# Mutating a minibinder against a DinB family protein

The target was a DinB family protein from Acidobacteriota: MEIVAKVKTKLKLQDYRPGAIGSLLDEYERAVYDLKKVLEDVSDDAYVLVADAETKDEDCRSIETIMNHVVRAGKHYIRYIRESLSMEASPVESSKFAKDDIAVELDKVIAETEAVFLGRWDEINEKMTSVYINSGWGVRYNIDQMLEHAVVHILRHRRQIEKFKLILENN

The starting minibinder was: SEWEEAIAEYEEMIEAGEDLNGLLYELLLAYKESADNPEYRKEAKRLIEEVYNKLGIPFDKFDAAIDII

Here is the predicted structure of the unmutated complex.
């Protein structure tokens, strides 16, 4: 049996999610997979070390703070999308996940994002640009834009983690 | 002090009502980056709540905004 990355590598056409929203979720899942790969060789000690002591943003000081920020943001995007669709949404709790738990939490973010769309792909693909989200930071999104933001957010922080790994190696 | 002058400037901008969404983002960043100045952080939060009220945004969105940005 082939077990290597079968869940992460799509092998059949039906494994691709439908429409524009499905394609964004496929890329979101792929971005999360790539981020998890970058974390695989980070030691428990490196995970918590301060790599950027000069930043004024405490979420950006270490790999640990960045990764916890990423998980919380992912949960907030789910909440915003669910609220825009009049679905029940749970509060996002503060977190301080250890390295071994972060990969599981990222997988949960993808699974819970997908759960919003299961059984509703056609409906949501049709109305994704006409359902609006007023964020608490002064930006108005539609569902398409919120998912684009979520994917790019992963990509930005993967780049940041890659830079932190180099900073910590040169110590 | 520079932070007291910043607060006074923000108050004038809120009163004028110009570009409240842009101001909200700037205030949220000021709050997030002010852990070392409790008085400034407290004033920034007060102004954020005032802008939320003017924009009709429930203040329970504050924690999410801080976590996302």
């Amino acid at each position: 049996m082939e077990i290597v990355a079968k869940v992460k590598t799509k092998l059949k056409l039906q494994d691709y999610r439908p429409g524009a929203i499905g394609s964004l979720l496929d890329e979101y899942e792929r971005a999360v997979y790539d981020l998890k790969k970058v974390l695989e060789d980070v030691s428990d000690d490196a995970y918590v070390l301060v790599a950027d002591a000069e930043t004024k943003d405490e979420d950006c000081r270490s790999i640990e703070t960045i990764m916890n920020h990423v998980v919380r943001a992912g949960k907030h995007y789910i909440r915003y999308i669910r609220e825009s669709l009049s679905m029940e949404a749970s509060p996002v709790e503060s977190s301080k996940f250890a390295k071994d738990d972060i990969a599981v939490e990222l997988d949960k973010v993808i699974a819970e994002t997908e759960a919003v769309f299961l059984g509703r792909w056609d409906e949501i693909n049709e109305k994704m640009t006409s359902v609006y989200i007023n964020s608490g930071w002064g930006v108005r999104y539609n569902i398409d834009q919120m998912l684009e933001h979520a994917v790019v957010h992963i990509l930005r922080h993967r780049r940041q983690i890659e830079k932190f790994k180099l900073i910590l190696e040169n110590n | 002090s520079e932070w007291e002058e910043a607060i006074a400037e923000y108050e004038e901008m809120i009163e004028a009502g110009e570009d409240l969404n842009g101001l909200l983002y700037e205030l949220l960043l000021a709050y997030k980056e002010s852990a070392d100045n409790p008085e400034y952080r407290k004033e920034a939060k007060r102004l954020i709540e005032e802008v939320y009220n003017k924009l009709g945004i429930p203040f329970d969105k504050f924690d999410a905004a801080i976590d996302i940005i």

All structures and binding outcomes here were predicted by computer, and none was measured in the lab.

## Round 1: Y52F+I68E

Computed binding fell far below that of the starting design. Binder Ile68, in helix 4, had nestled among the target's Ala73, His76, Tyr77, Tyr80 and Trp137, while Tyr52 in helix 3 hydrogen-bonded to the backbone of target Gly136. The variant had no reliable docking position. Burying a charge was probably costly, though the lost tyrosine hydroxyl may also have mattered.

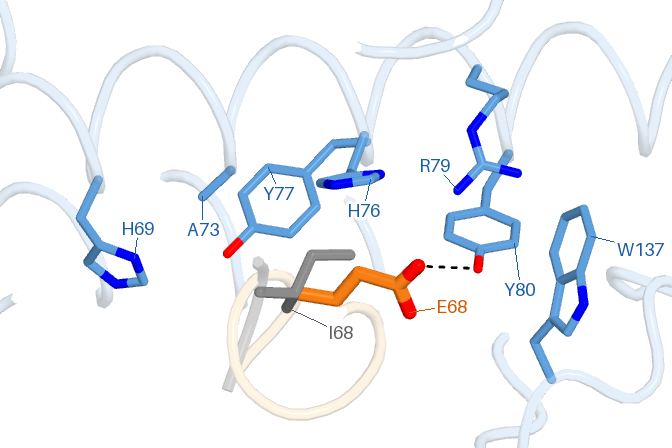
I68E near target His76, Tyr80 and Trp137, with the old side chain gray, the new one orange and target residues blue. Only one of the repeated predictions is pictured each time, with dashes for its possible hydrogen bonds; some don't hold up in repeat predictions, and the text doesn't count them.

## Round 2: A64S+I69L

This pair ranked far higher and became the baseline. In helix 4, Ser64 kept alanine's contact with target His76 and added packing and a hydrogen bond to Tyr80. The binder's terminal Leu69 lay against target Trp137, as isoleucine had, and binder Asp36 gained contact with target Lys56. The small hydroxyl's new bond is a plausible cause, but neither mutation was tried alone.

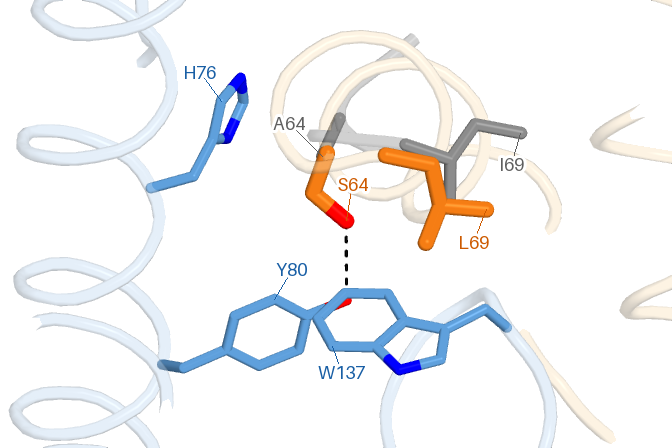
A64S+I69L with target His76, Tyr80 and Trp137.

## Round 3: L24T+Y25M+D36Q

The variant ranked far below the baseline. Leu24 and Tyr25 in helix 2 had rested on target Trp137, and the binder's loop residue Asp36 had formed a salt bridge with target Lys56. No convincing complex emerged, perhaps because the tryptophan's cover and the charge pair were disturbed together.

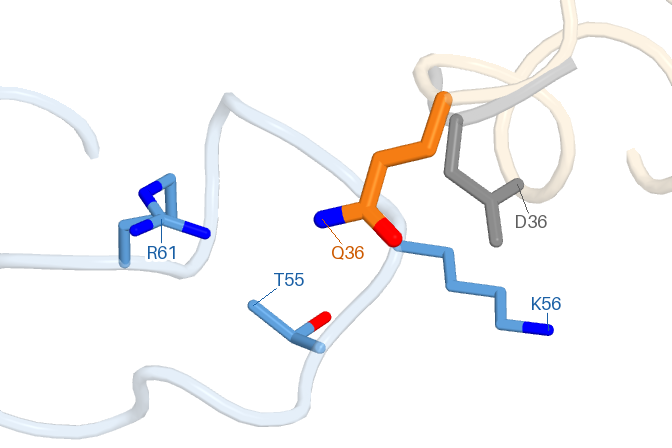
D36Q, overlaid on the earlier pose, near target Thr55, Lys56 and Arg61.

## Round 4: K61E+I66L

Computed binding dropped sharply. Reversing the charge at position 61 in helix 4 traded a salt bridge with target Glu83 for one with Arg79, leaving the new glutamate near Glu83's like charge. Binder Ser64 also stopped packing against target Tyr80, which may have contributed. Position 66 stayed at the fringe of the interface.

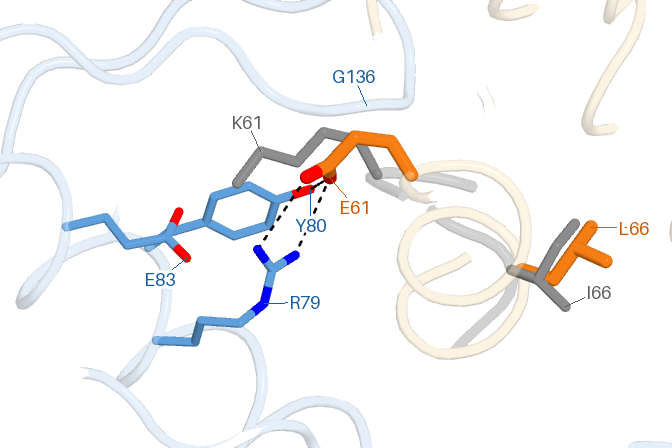
K61E+I66L with target Arg79, Tyr80, Glu83 and Gly136.

## Round 5: L24T+Y25T+A65S

These mutations ranked far lower. All three original side chains, in helices 2 and 4, had packed against target Trp137. Their small polar replacements instead touched target Gly138 or hydrogen-bonded around Gly136 and Trp137, apparently a poor exchange for enclosing a large aromatic ring.

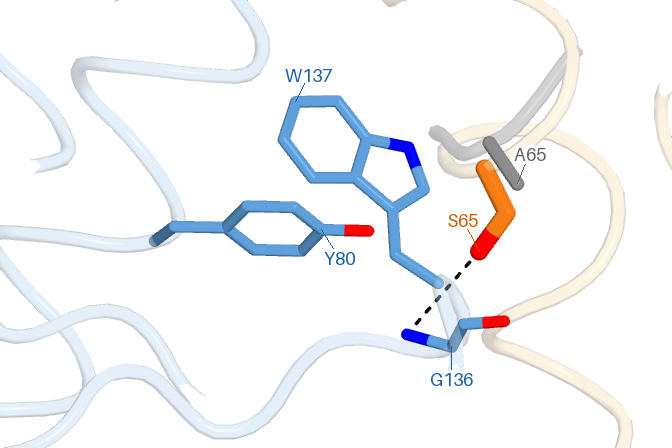
A65S with target Tyr80, Gly136 and Trp137.

## Round 6: S64Y+A65V+I68F

Computed binding went down steeply, and the binder could not be placed with confidence. Each mutation enlarged a helix 4 side chain facing the target's His76, Tyr80 or Trp137. Crowding is a likely explanation, although no single residue can be blamed.

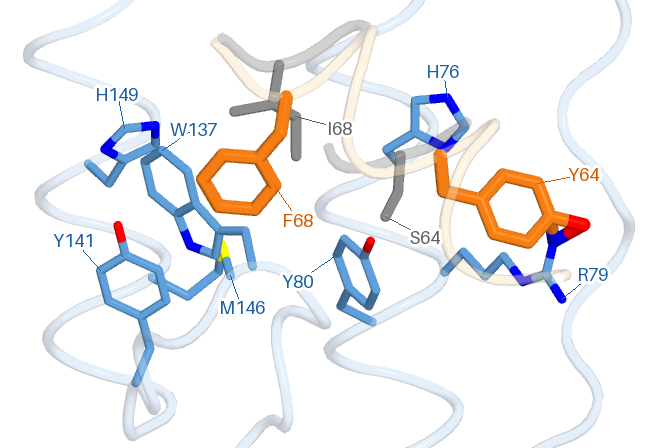
I68F+S64Y near target His76, Tyr80 and Trp137.

## Round 7: N21T+S64D

The design ranked lower. Thr21 in helix 2 touched target Gly138, as asparagine had. Binder Asp64 gained a salt bridge to target Arg79 and a hydrogen bond to His76 but lost the bond to Tyr80, while binder Ala65 came off target Trp137. The new charge pair seemingly did not cover the losses.

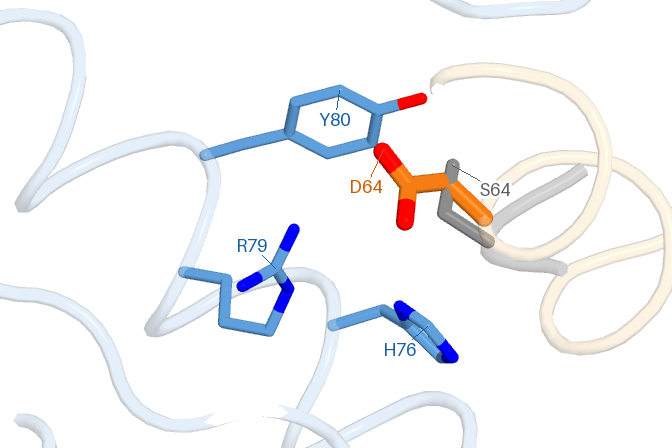
S64D with target His76, Arg79 and Tyr80.

## Round 8: Y25L+E33R

Computed binding fell a long way. In helix 2, Leu25 only grazed target Trp137, where tyrosine had packed, and Arg33 remained peripheral. Binder Ala65 also lost its packing on that tryptophan, suggesting that hydrophobicity alone could not replace tyrosine's shape.

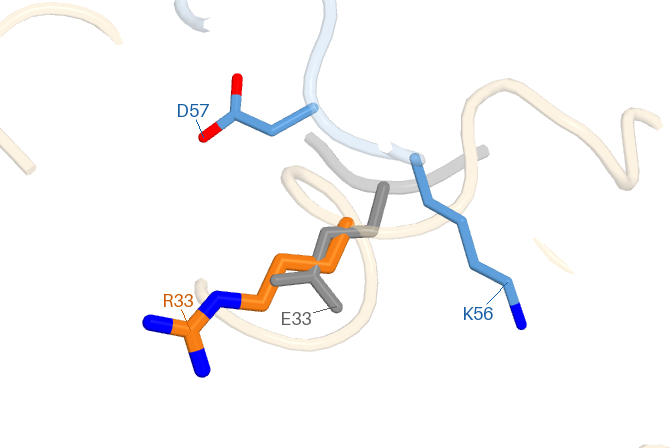
E33R with target Lys56 and Asp57.

## Round 9: Y25F+S34N

This pair ranked far lower. Binder Phe25 kept the aromatic ring but hardly reached target Trp137, while loop position 34 only brushed target Lys56 before and after. Tyrosine's hydroxyl may help seat the ring, but the contacts do not fully explain so large a drop.

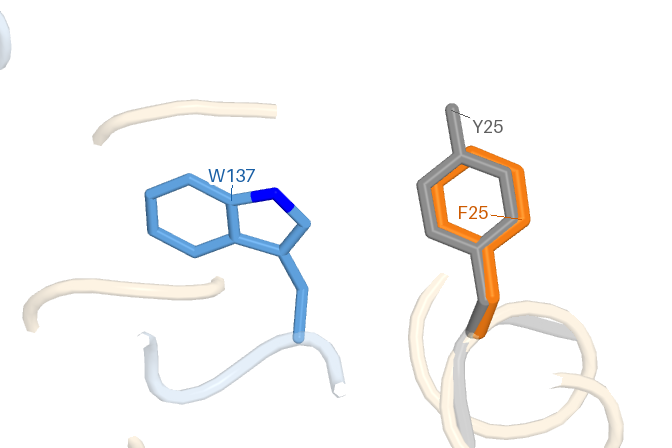
Y25F with target Trp137.

## Round 10: E33K+S64D+I68H

Computed binding plunged, leaving no dependable model of the complex. Binder position 33 had been marginal, and Asp64 had still allowed docking in round 7. Suspicion therefore falls on His68, a polar ring replacing isoleucine among the target's aromatic residues, though its effect was not isolated.

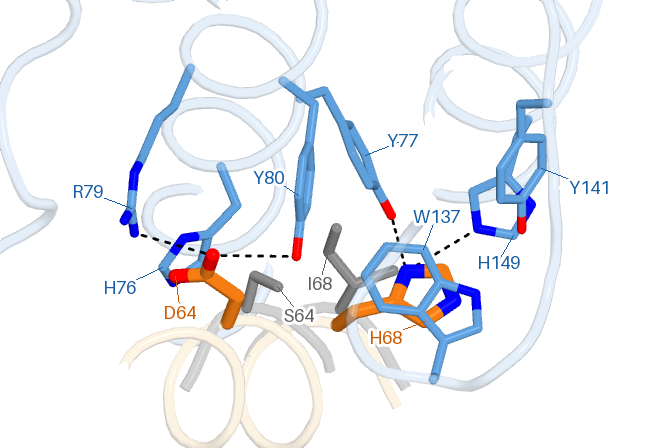
I68H+S64D near target His76, Tyr77, Tyr80 and Trp137.

## Round 11: A35S+A44L+F59L

Computed binding went up, and all three mutations joined the baseline. In the binder's loop, Ser35 kept the backbone pairing with target Lys56 and added hydrogen bonds to that residue's backbone and to Glu58. A small hydroxyl seems well suited to this polar edge. Leu44 in helix 3 and Leu59 in helix 4 made no lasting target contact, but could have helped through the fold.

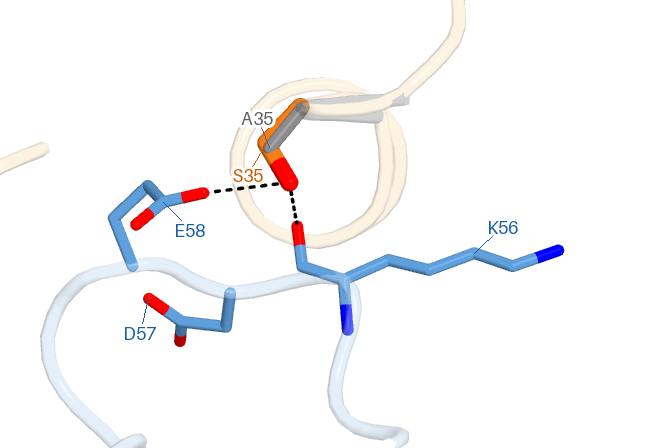
A35S with target Lys56, Asp57 and Glu58.

## Round 12: Y25H+E33K+L69N

The variant ranked below the new baseline. Binder His25 hydrogen-bonded to the backbone of target Trp137, and the backbone of binder Asn69 reached target His69, His153 and Arg156. However, both positions gave up packing on Trp137, and binder Ile68 slipped off target Ala73 and His76. These losses probably outweighed the new bonds and the removal, by E33K, of a like charge near target Asp57.

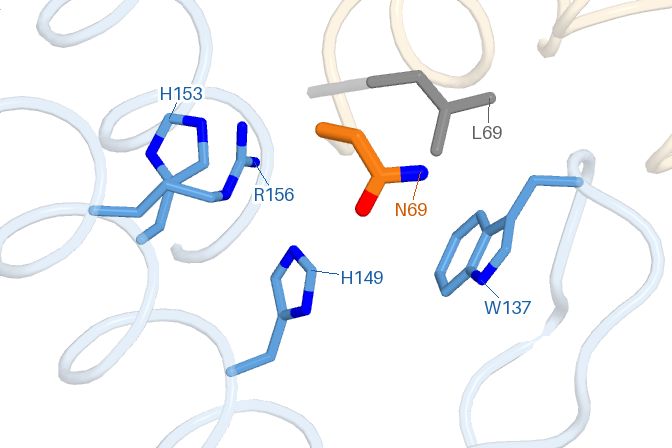
L69N with target Trp137, His149, His153 and Arg156.

## Round 13: L24Q+K32H+S35Y

Computed binding went far down, with no trustworthy placement. Lys32 in helix 2 had formed salt bridges with target Asp57 and Asp59, which a mostly neutral histidine would struggle to keep. The binder also put polar glutamine where leucine had met target Trp137, and bulky tyrosine in place of its hydrogen-bonding loop serine. Any of these could have hurt.

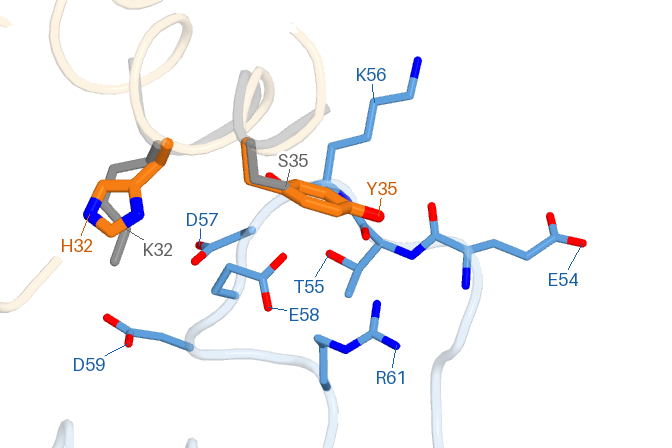
K32H+S35Y, overlaid on the earlier pose, near target Lys56, Asp57, Glu58 and Asp59.

## Round 14: N21S+D67E

The pair ranked far lower. Binder Ser21 all but lost touch with target Gly138. In helix 4, the longer Glu67 kept the salt bridge to target Arg72 but sat near Asp59, which lost its own bridge to binder Lys32. The extra reach may have upset this network of charges.

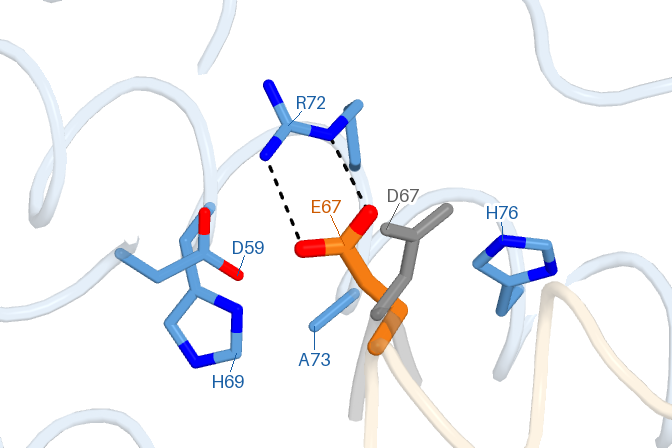
D67E near target Asp59, His69, Arg72 and His76.

## Round 15: L24A+Y25F+S64N

Computed binding declined heavily, and no clear binding mode was found. The mutations trimmed the binder side chains beside target Trp137 and enlarged the serine that had bonded to target Tyr80. Both patches may have fitted less well.

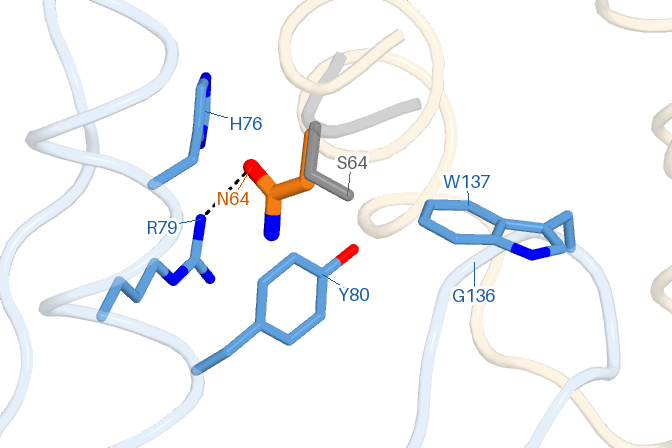
S64N near target His76, Arg79 and Tyr80.

## Round 16: N21R+L28V

This design ranked higher and took over as the baseline. In helix 2, Arg21 kept asparagine's contact with target Gly138, added hydrogen bonds to its backbone and to Asn134, and lay against Arg140 despite their like charges. The smaller Val28 still met target Trp137, while binder Leu24 and Ile57 gained contact with target Gly138 and Asn134, respectively. Arginine's reach plausibly helped, though valine may share the credit.

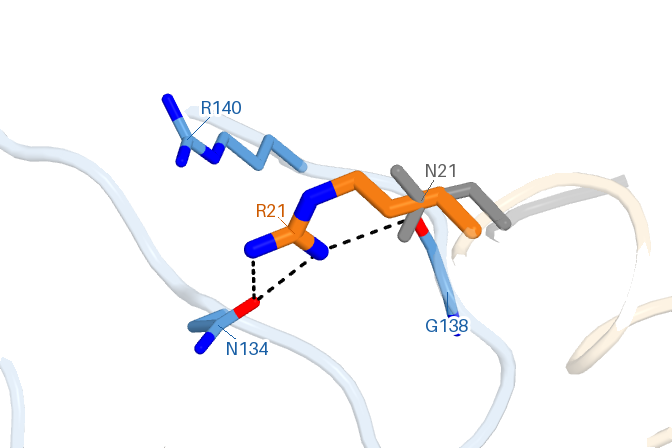
N21R with target Asn134, Gly138 and Arg140.

## Round 17: L24R+L69I

Computed binding sank far below the baseline, and docking became uncertain. Binder Leu24 had covered target Trp137 and Gly138, probably an awkward place for a long, charged side chain. L69I also undid part of round 2, so the cause cannot be assigned to either alone.

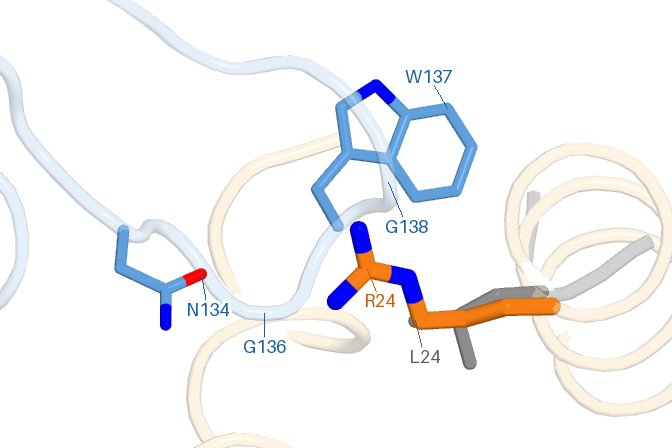
L24R with target Asn134, Gly136, Trp137 and Gly138.

## Round 18: S64D+A65I

The variant ranked far lower. This time binder Asp64 kept the hydrogen bond to target Tyr80 while bridging to Arg79. The larger Ile65 touched target Gly136 but no longer Trp137, and binder Arg21 and Ile57 lost packing nearby. The branched side chain may have wedged the surfaces apart.

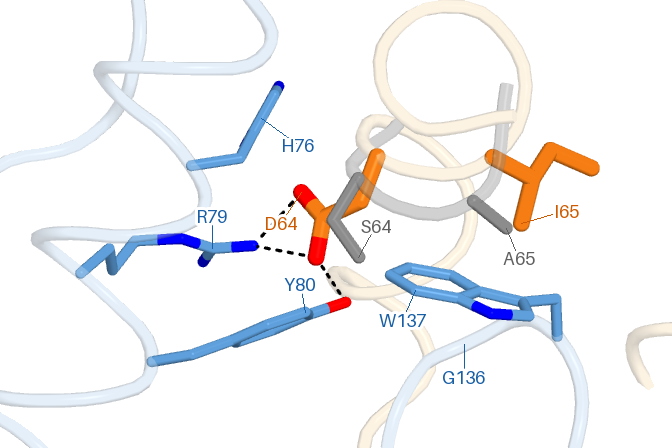
S64D+A65I near target Arg79, Tyr80, Gly136 and Trp137.

## Round 19: D63E+L69F

Computed binding went down by a wide margin. Position 63 in helix 4 still only skimmed target His76, and binder Phe69 rested on target Trp137 as leucine had. The contacts leave this result unexplained.

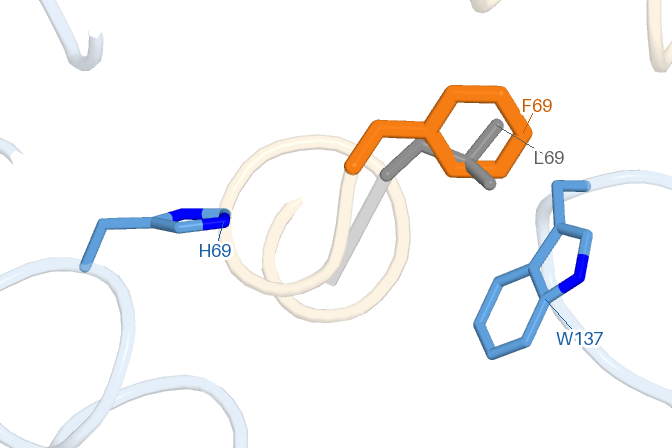
L69F with target His69 and Trp137.

## The final design

The best design came from round 16 and carried N21R+L28V+A35S+A44L+F59L+A64S+I69L. It ranked far higher than the start, with a confidently predicted interface.

Its sequence was: SEWEEAIAEYEEMIEAGEDLRGLLYELVLAYKESSDNPEYRKELKRLIEEVYNKLGIPLDKFDSAIDIL

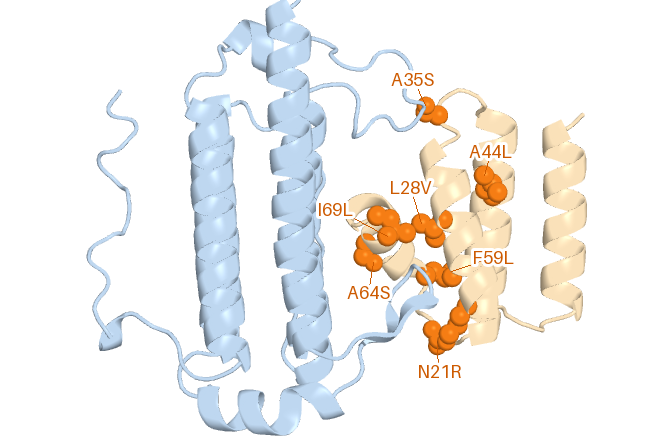
The final complex, with the target pale blue, the binder pale orange and side chains that differ from the start as orange spheres.

## What this target wants from a binder

The predictions favor a close hydrophobic fit around target Trp137, supplied by binder Leu24, Tyr25, Val28, Ala65, Ile68 and Leu69. Ile68 also fills the space beside target His76, Tyr77 and Tyr80. Every variant that changed binder position 24, 25, 65 or 68 ranked lower, though always with several mutations at once.

Around that core, the predictions favor well-placed polar groups: small hydroxyls at binder positions 64 and 35 for target Tyr80 and Glu58, and a long hydrogen-bond donor at 21 for target Asn134 and Gly138. They also favor keeping the binder's salt bridges, from Lys32 to target Asp57 and Asp59, from Lys61 to target Glu83, and from Asp67 to target Arg72.

The changes to avoid appear to be polar or charged residues in the core, and extra bulk at binder positions 64, 65, 68 and 69. New hydrogen bonds and salt bridges never raised computed binding when packing on target Trp137 was lost along the way.